Target, the aggregation factor core from Sulfitobacter (possibly one domain of it): MIRTATCLLLLWAGAAQADLSLRFVEGAPKDRFVLTNDGTCPLAEATLTLDIGAAPAGLLFDTTPGGAGVDVHQPFDVIEGRGALLGVPELADGDTVLTLNLAGLPPEGVVSFTVDVDDSGTGRPETITGSEIAGAVVTLVLGETTLEMAFSDQAVAVIPIAPCTS

Starting design, a 66-residue minibinder: QSYEYLKREDERLLEILRARAEERKRLGGYSKAAVERDYYLNETLFELRDRIAEYEREERARRAAQ

Predicted starting complex, target first:
Amino acid sequence: MIRTATCLLLLWAGAAQADLSLRFVEGAPKDRFVLTNDGTCPLAEATLTLDIGAAPAGLLFDTTPGGAGVDVHQPFDVIEGRGALLGVPELADGDTVLTLNLAGLPPEGVVSFTVDVDDSGTGRPETITGSEIAGAVVTLVLGETTLEMAFSDQAVAVIPIAPCTS
Amino acid sequence: QSYEYLKREDERLLEILRARAEERKRLGGYSKAAVERDYYLNETLFELRDRIAEYEREERARRAAQ
């Protein structure tokens, strides 16, 4: 009984860690990325880099205009959590890397943005599926720590963050 | 609204928007009104996806508590 309770406590300490997650949500004409602090600790000032060019599918960001006769590009657009950002991220058509400079992110805090992600293969600009983001690389620089994770075939990258002391 | 209903509507709307986006890229664009309508529908899809994600999060939390 005591040994079983001790094992459960150890599992909780190891498995219940607060995590930063970045989720890819397929859409059309634009896709969405959702960054969430799923933990109980505030994320301090950090730099997050999203490299979709690292995915085996050869992905890129497409910011070209969406319609003939309309001077409208497919803008990168922060739709939630702009207050957590240190400035507006810059993204040009055909870029494969996006950088978010985060002032911080409280527990349950969200930053989300929309952008079109396309397949760069053989001149065929097609919408991608959620599984094609697999292998895209997310890098988090937090103080002196650098963490790197890849998107899974479930369209999520989870970055484990050490728990804060209560 | 049941989880199965939400998943079906998600699949249906995404298929429509994919087909329209592919056609738009092939033809070199649509009118401004058509493009704006598709952006509105895409926002509707994202709202549906948020509801689905909330359901899935709650289910994960229930299983983890067991």

The target site centred on the Glu26–Lys30 loop, flanked by strands bearing Val25, Arg32 and the acidic pair Asp116 and Asp118. Two binder helices, joined by a loop, lay against it. All structures and binding outcomes were computed, not measured. Each variant was built on the best design so far, the reference, and only improvements were carried forward.

## Variant 1: p.Leu27Lys

Binder Leu27, in helix 1, had no steady target contact. With p.Leu27Lys, binding was predicted to be better, and this variant became the reference. Lysine made no steady contact either, so the contacts left the gain unexplained.

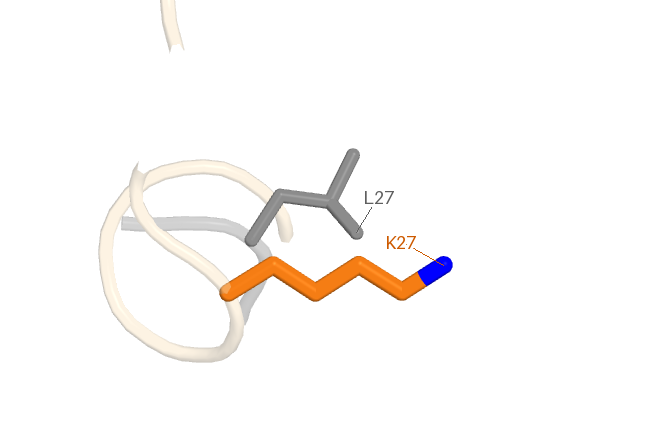
The p.Leu27Lys site, old side chain gray and new orange; target residues, blue elsewhere, were too distant to draw. Each close-up shows one of several predicted models, with close polar atoms joined by dashes; the text goes by what most predictions agree on, which may be fewer bonds.

## Variant 2: p.Arg24Trp, p.Leu45Phe

Binder Arg24 (helix 1) grazed target Pro29, and Leu45 (helix 2) grazed Glu26–Ala28. Following p.Arg24Trp and p.Leu45Phe, the target was expected to be bound far worse. No reliable pose emerged; either aromatic ring may have crowded the target loop.

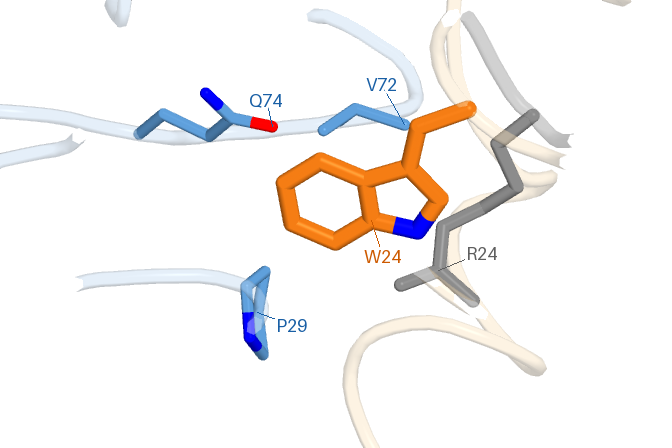
The p.Arg24Trp mutation overlaid on the reference pose, with target Pro29, Val72 and Gln74.

## Variant 3: p.Arg18His, p.Glu22Phe

In binder helix 1, Arg18 formed a salt bridge with target Glu26, and Glu22 hydrogen-bonded to target Thr127. The double variant's estimated affinity was far below the reference's. Its placement was uncertain, plausibly because histidine and phenylalanine could not reproduce those polar links.

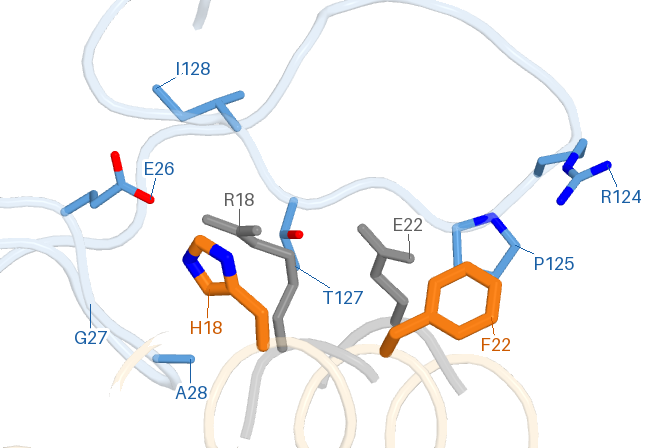
Mutations p.Arg18His and p.Glu22Phe near target Glu26 and Thr127.

## Variant 4: p.Ala21Lys

Binder Ala21, in helix 1, lightly touched target Ala28, Pro29 and Thr127. Taken on its own, p.Ala21Lys appeared to strongly disfavor predicted binding. No dependable complex resulted, perhaps because the long side chain was hard to accommodate in this background.

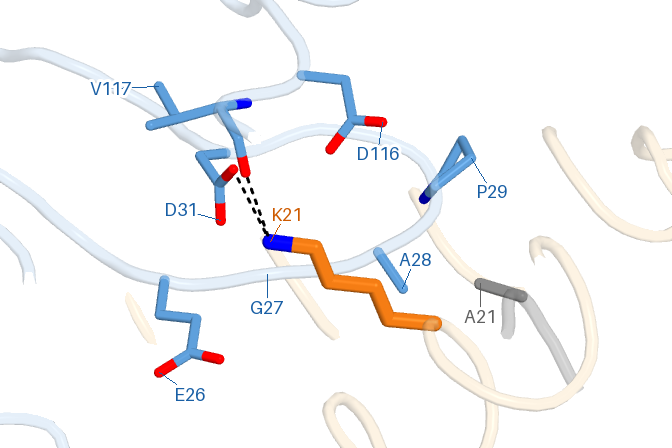
Mutation p.Ala21Lys near target Ala28, Pro29 and Asp116.

## Variant 5: p.Arg49Asp

Binder Arg49, in helix 2, rested on target Val25 and hydrogen-bonded to the Glu26 backbone. With p.Arg49Asp, binding was predicted to be much poorer. The pose was unresolved; losing the backbone bond may have mattered in this reference.

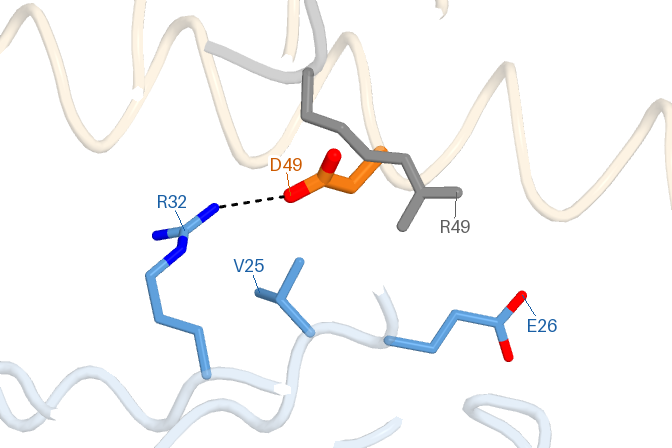
Mutation p.Arg49Asp with target Val25, Glu26 and Arg32.

## Variant 6: p.Leu17Lys

Binder Leu17, in helix 1, lay against target Ala28. Following p.Leu17Lys, the target was expected to be bound far worse. No convincing arrangement emerged, suggesting that a charge suited this small nonpolar contact poorly.

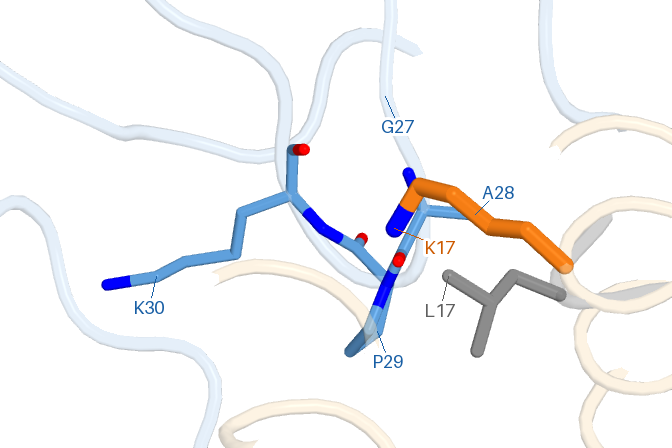
The p.Leu17Lys mutation overlaid on the reference pose, beside target Gly27–Lys30.

## Variant 7: p.Lys32Arg, p.Arg49Asp

In binder helix 2, Lys32 brushed target Asp71, while Arg49 met Val25 and Glu26. This pair's estimated affinity was far below the reference's. The binder could not be reliably placed, and p.Arg49Asp alone had already sufficed to cause that.

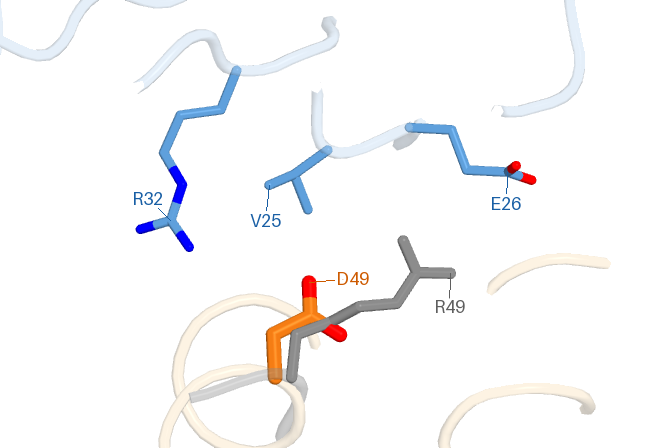
The p.Arg49Asp mutation overlaid on the reference pose, with target Val25, Glu26 and Arg32.

## Variant 8: p.Glu15Phe, p.Ala53Glu

Neither binder Glu15 (helix 1) nor Ala53 (helix 2) steadily touched the target. Taken together, the mutations appeared to favor predicted binding, and both were kept. Phe15 made no lasting contact, Glu53 just reached target Arg23 and Val25, and binder Glu22 and Asp38 gained packing against target Glu126 and Pro29, respectively. Attraction to Arg23 may have helped, but neither mutation was tested alone.

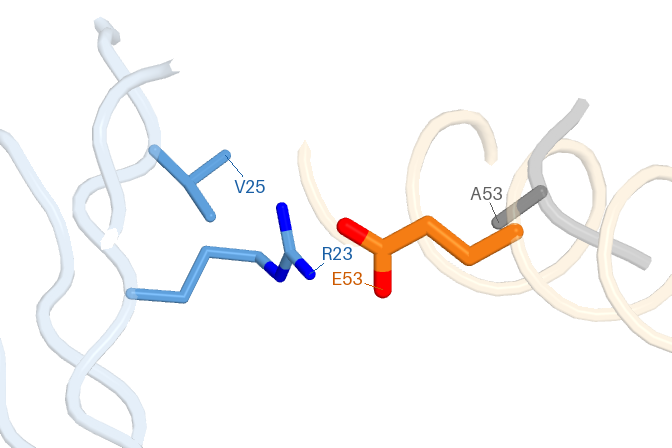
Mutation p.Ala53Glu with target Arg23 and Val25.

## Variant 9: p.Leu45Ile, p.Glu53Leu

Binder Leu45 skimmed target Glu26 and Gly27, as Glu53 did Arg23 and Val25. With both replaced, binding was predicted to be poorer. Ile45 lacked steady contact, while Leu53 leaned on Arg23 without complementing its charge. Either change could have been responsible.

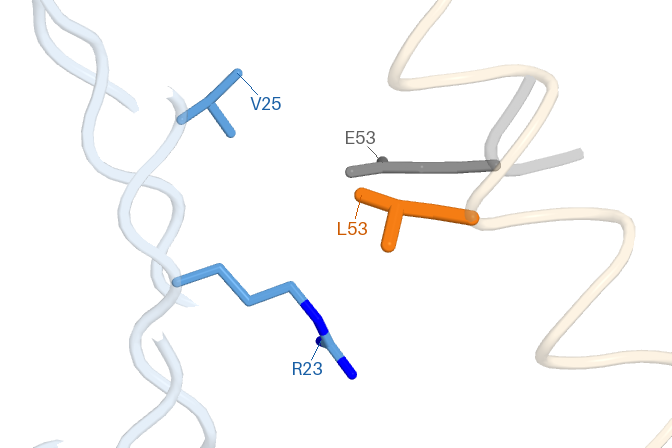
Mutation p.Glu53Leu with target Arg23 and Val25.

## Variant 10: p.Asn42Gln

Binder Asn42, in helix 2, hydrogen-bonded to the backbone of target Ala28 and Lys30. Following p.Asn42Gln, the target was expected to be bound worse. Glutamine still packed against the loop but kept only the Lys30 bond, probably because its extra methylene shifted the amide.

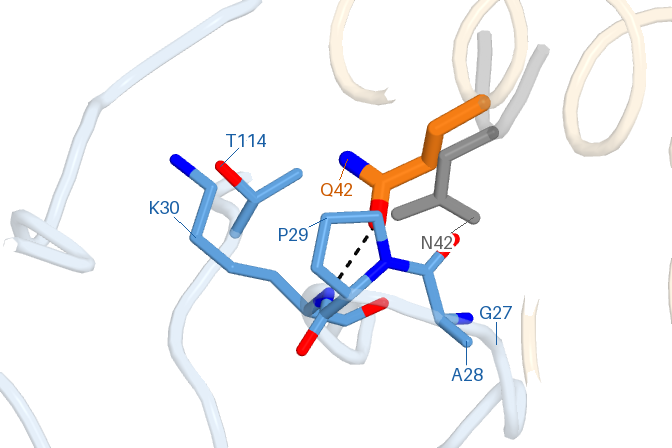
Mutation p.Asn42Gln with target Gly27–Lys30 and Thr114.

## Variant 11: p.Lys25Trp

Binder Lys25, in helix 1, formed salt bridges with target Asp62, Asp116 and Asp118. The p.Lys25Trp variant's estimated affinity was far below the reference's. No trustworthy pose remained; a bulky, neutral ring presumably could not replace a positive charge among three carboxylates.

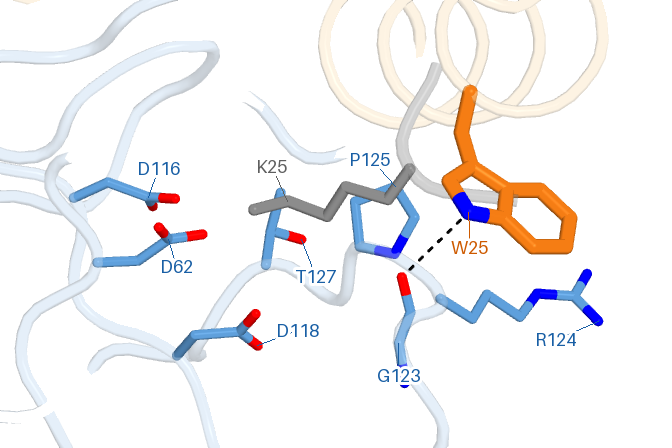
Mutation p.Lys25Trp with target Asp62, Asp116 and Asp118.

## Variant 12: p.Phe46Tyr

Binder Phe46, in helix 2, nestled among target Val25, Gly27, Asp31, Arg32 and Thr114. By itself, p.Phe46Tyr appeared to strongly disfavor predicted binding. The complex became uncertain, suggesting that the added hydroxyl lacked room or a hydrogen-bond partner.

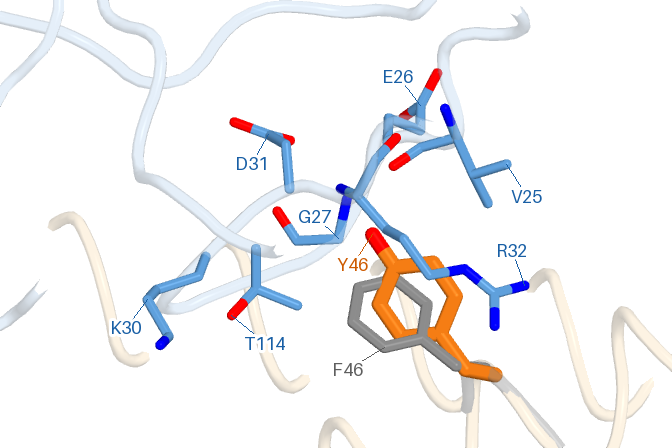
The p.Phe46Tyr mutation overlaid on the reference pose, with target Val25, Arg32 and Thr114.

## Variant 13: p.Arg37Ile, p.Asn42Gln

In binder helix 2, Arg37 had no steady target partner, while Asn42 held the Ala28 and Lys30 backbone. With both mutated, binding was predicted to be much poorer. Gln42 again lacked the Ala28 bond, and binder Phe46 lost its packing against target Val25. The larger drop than in variant 10 implicated Ile37, presumably indirectly, since it made no steady contact.

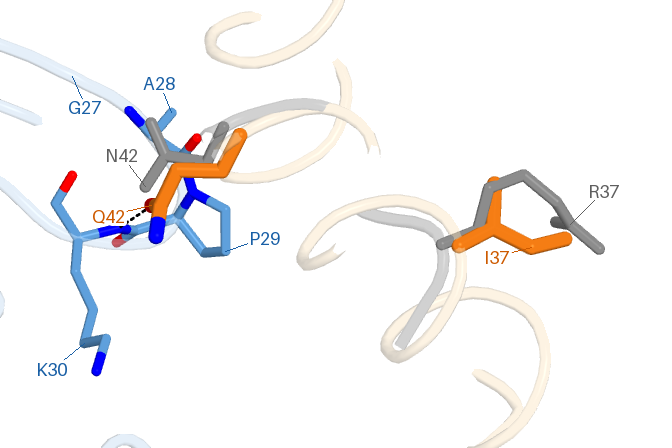
Mutations p.Asn42Gln and p.Arg37Ile with target Gly27–Lys30.

## Variant 14: p.Lys25Asn

Binder Lys25 paired with target Asp62, Asp116 and Asp118. Following p.Lys25Asn, the target was expected to be bound worse. Asparagine only grazed target Arg124 and Pro125. With both a small and a large neutral replacement faring poorly, lysine's charge and reach seemed important.

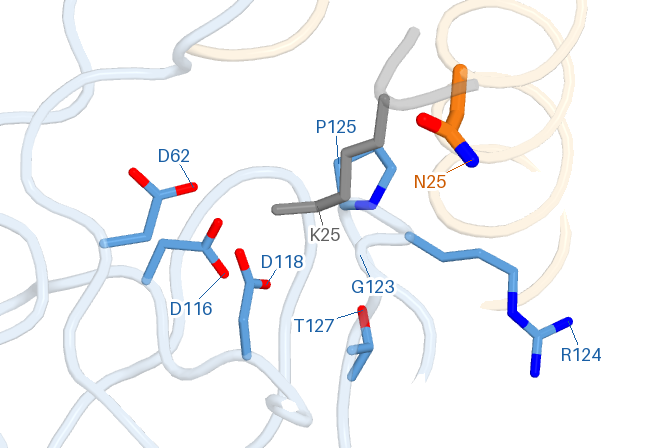
Mutation p.Lys25Asn with target Asp116, Asp118, Arg124 and Pro125.

## Variant 15: p.Arg49Asp

In this reference, binder Arg49 rested on target Val25 without bonding to Glu26. The p.Arg49Asp variant's estimated affinity was far higher, and it became the reference. Asp49 kept the Val25 contact and formed a salt bridge with target Arg23, against which binder Glu53 now packed. Only Phe15 and Glu53 distinguished this design from variant 5, so Glu53 may have helped engage Arg23. The same mutation thus had opposite effects in two backgrounds.

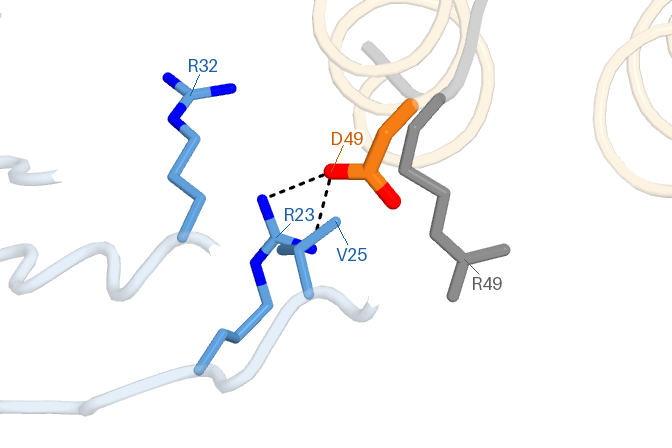
Mutation p.Arg49Asp with target Arg23, Val25 and Arg32.

## Variant 16: p.Ala21Lys, p.Asn42Gln

Binder Ala21 brushed target Ala28 and Thr127, and Asn42 bonded to the target loop's backbone. Taken together, the mutations appeared neutral for predicted binding and were not kept. Lys21 formed salt bridges with target Asp116 and Asp118, perhaps offsetting losses that included the bond from position 42 to Ala28 and binder Leu17's packing there.

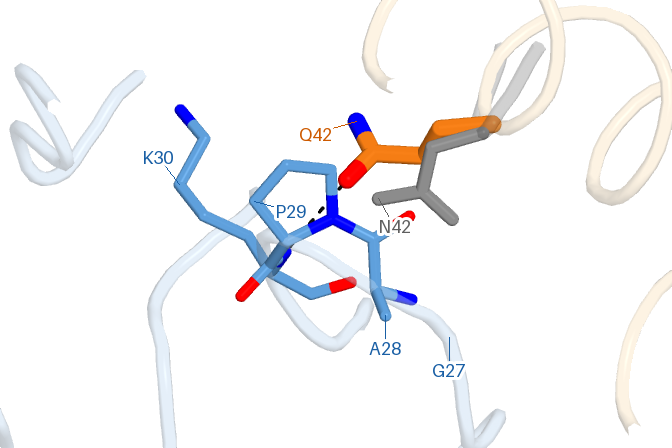
Mutation p.Asn42Gln beside target Gly27–Lys30.

## Variant 17: p.Glu47Tyr, p.Ile52Leu

Binder Glu47 and Ile52, in helix 2, had no steady target contacts. With both mutated, binding was predicted to be much poorer. No credible pose was found, a result the contacts did not explain.

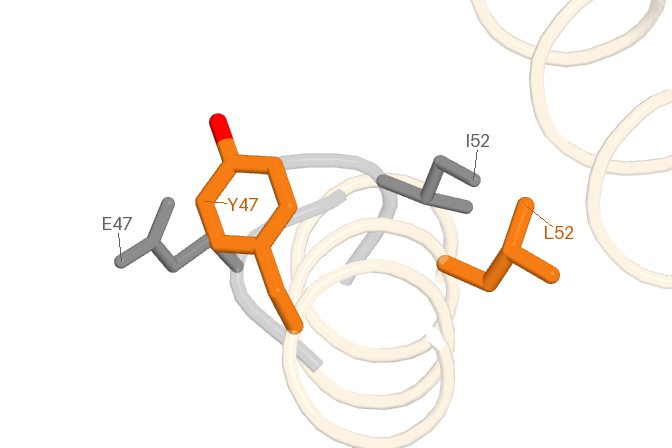
Mutations p.Glu47Tyr and p.Ile52Leu overlaid on the reference pose, with no target residue close enough to draw.

## Variant 18: p.Gly29Arg, p.Asn42Gln

Gly29, in the binder's loop, had no steady target contact, while Asn42 bonded to target Ala28 and Lys30. Following both mutations, the target was expected to be bound better, and both were kept. Arg29 just reached target Val70, and Gln42 retained only the Lys30 hydrogen bond. Arginine may have suited the acidic surface nearby, but it was never tested alone.

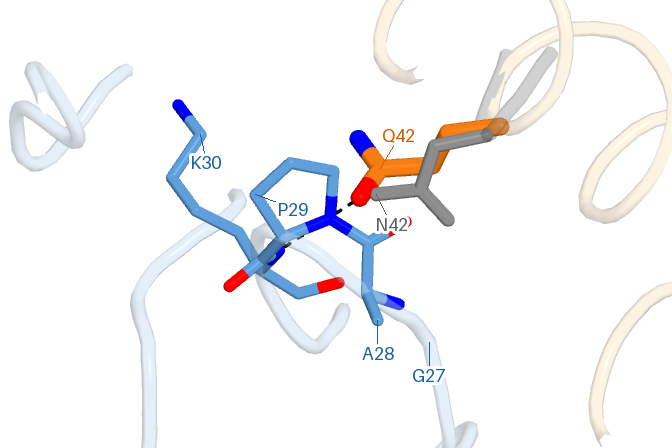
Mutation p.Asn42Gln with target Gly27–Lys30.

## The best design and the target's preferences

Variant 18 was the best overall: QSYEYLKREDERLLFILRARAEERKRKGRYSKAAVERDYYLQETLFELDDRIEEYEREERARRAAQ

It carried p.Glu15Phe, p.Leu27Lys, p.Gly29Arg, p.Asn42Gln, p.Arg49Asp and p.Ala53Glu. Its interface was modelled with confidence, and its predicted binding was far better than the starting design's.

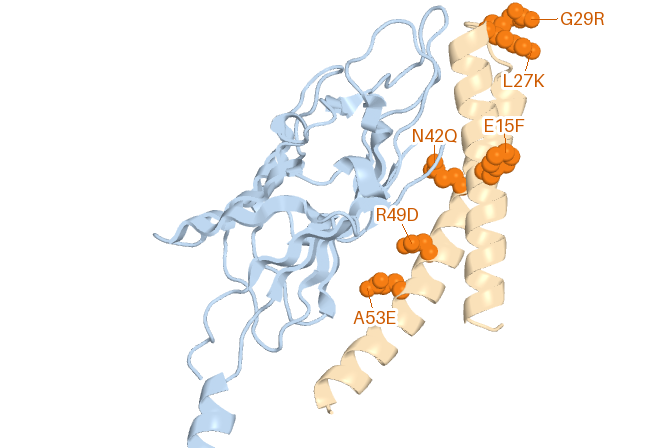
The final complex, target pale blue and binder pale orange, with mutated side chains as orange spheres.

On binder helix 1, the predictions favored a long, positive side chain at 25 for target Asp116 and Asp118, and nonpolar Leu17 against target Ala28. They also favored keeping the polar pair Arg18 and Glu22 for target Glu26 and Thr127.

On helix 2, they favored phenylalanine at 46, beside the retained salt bridge from Asp50 to target Arg32. Acids at 49 and 53 suited target Arg23, although Asp49 helped only once Phe15 and Glu53 were present. An amide at 42 held the target loop's backbone, with asparagine preferred in the only isolated comparison.

The predictions argued against neutral residues at 25, lysine at 17, a hydroxyl on the ring at 46, and paired aromatics at 24 and 45. They also warned against assuming that positions without target contacts, such as 37, 47 and 52, were free to change.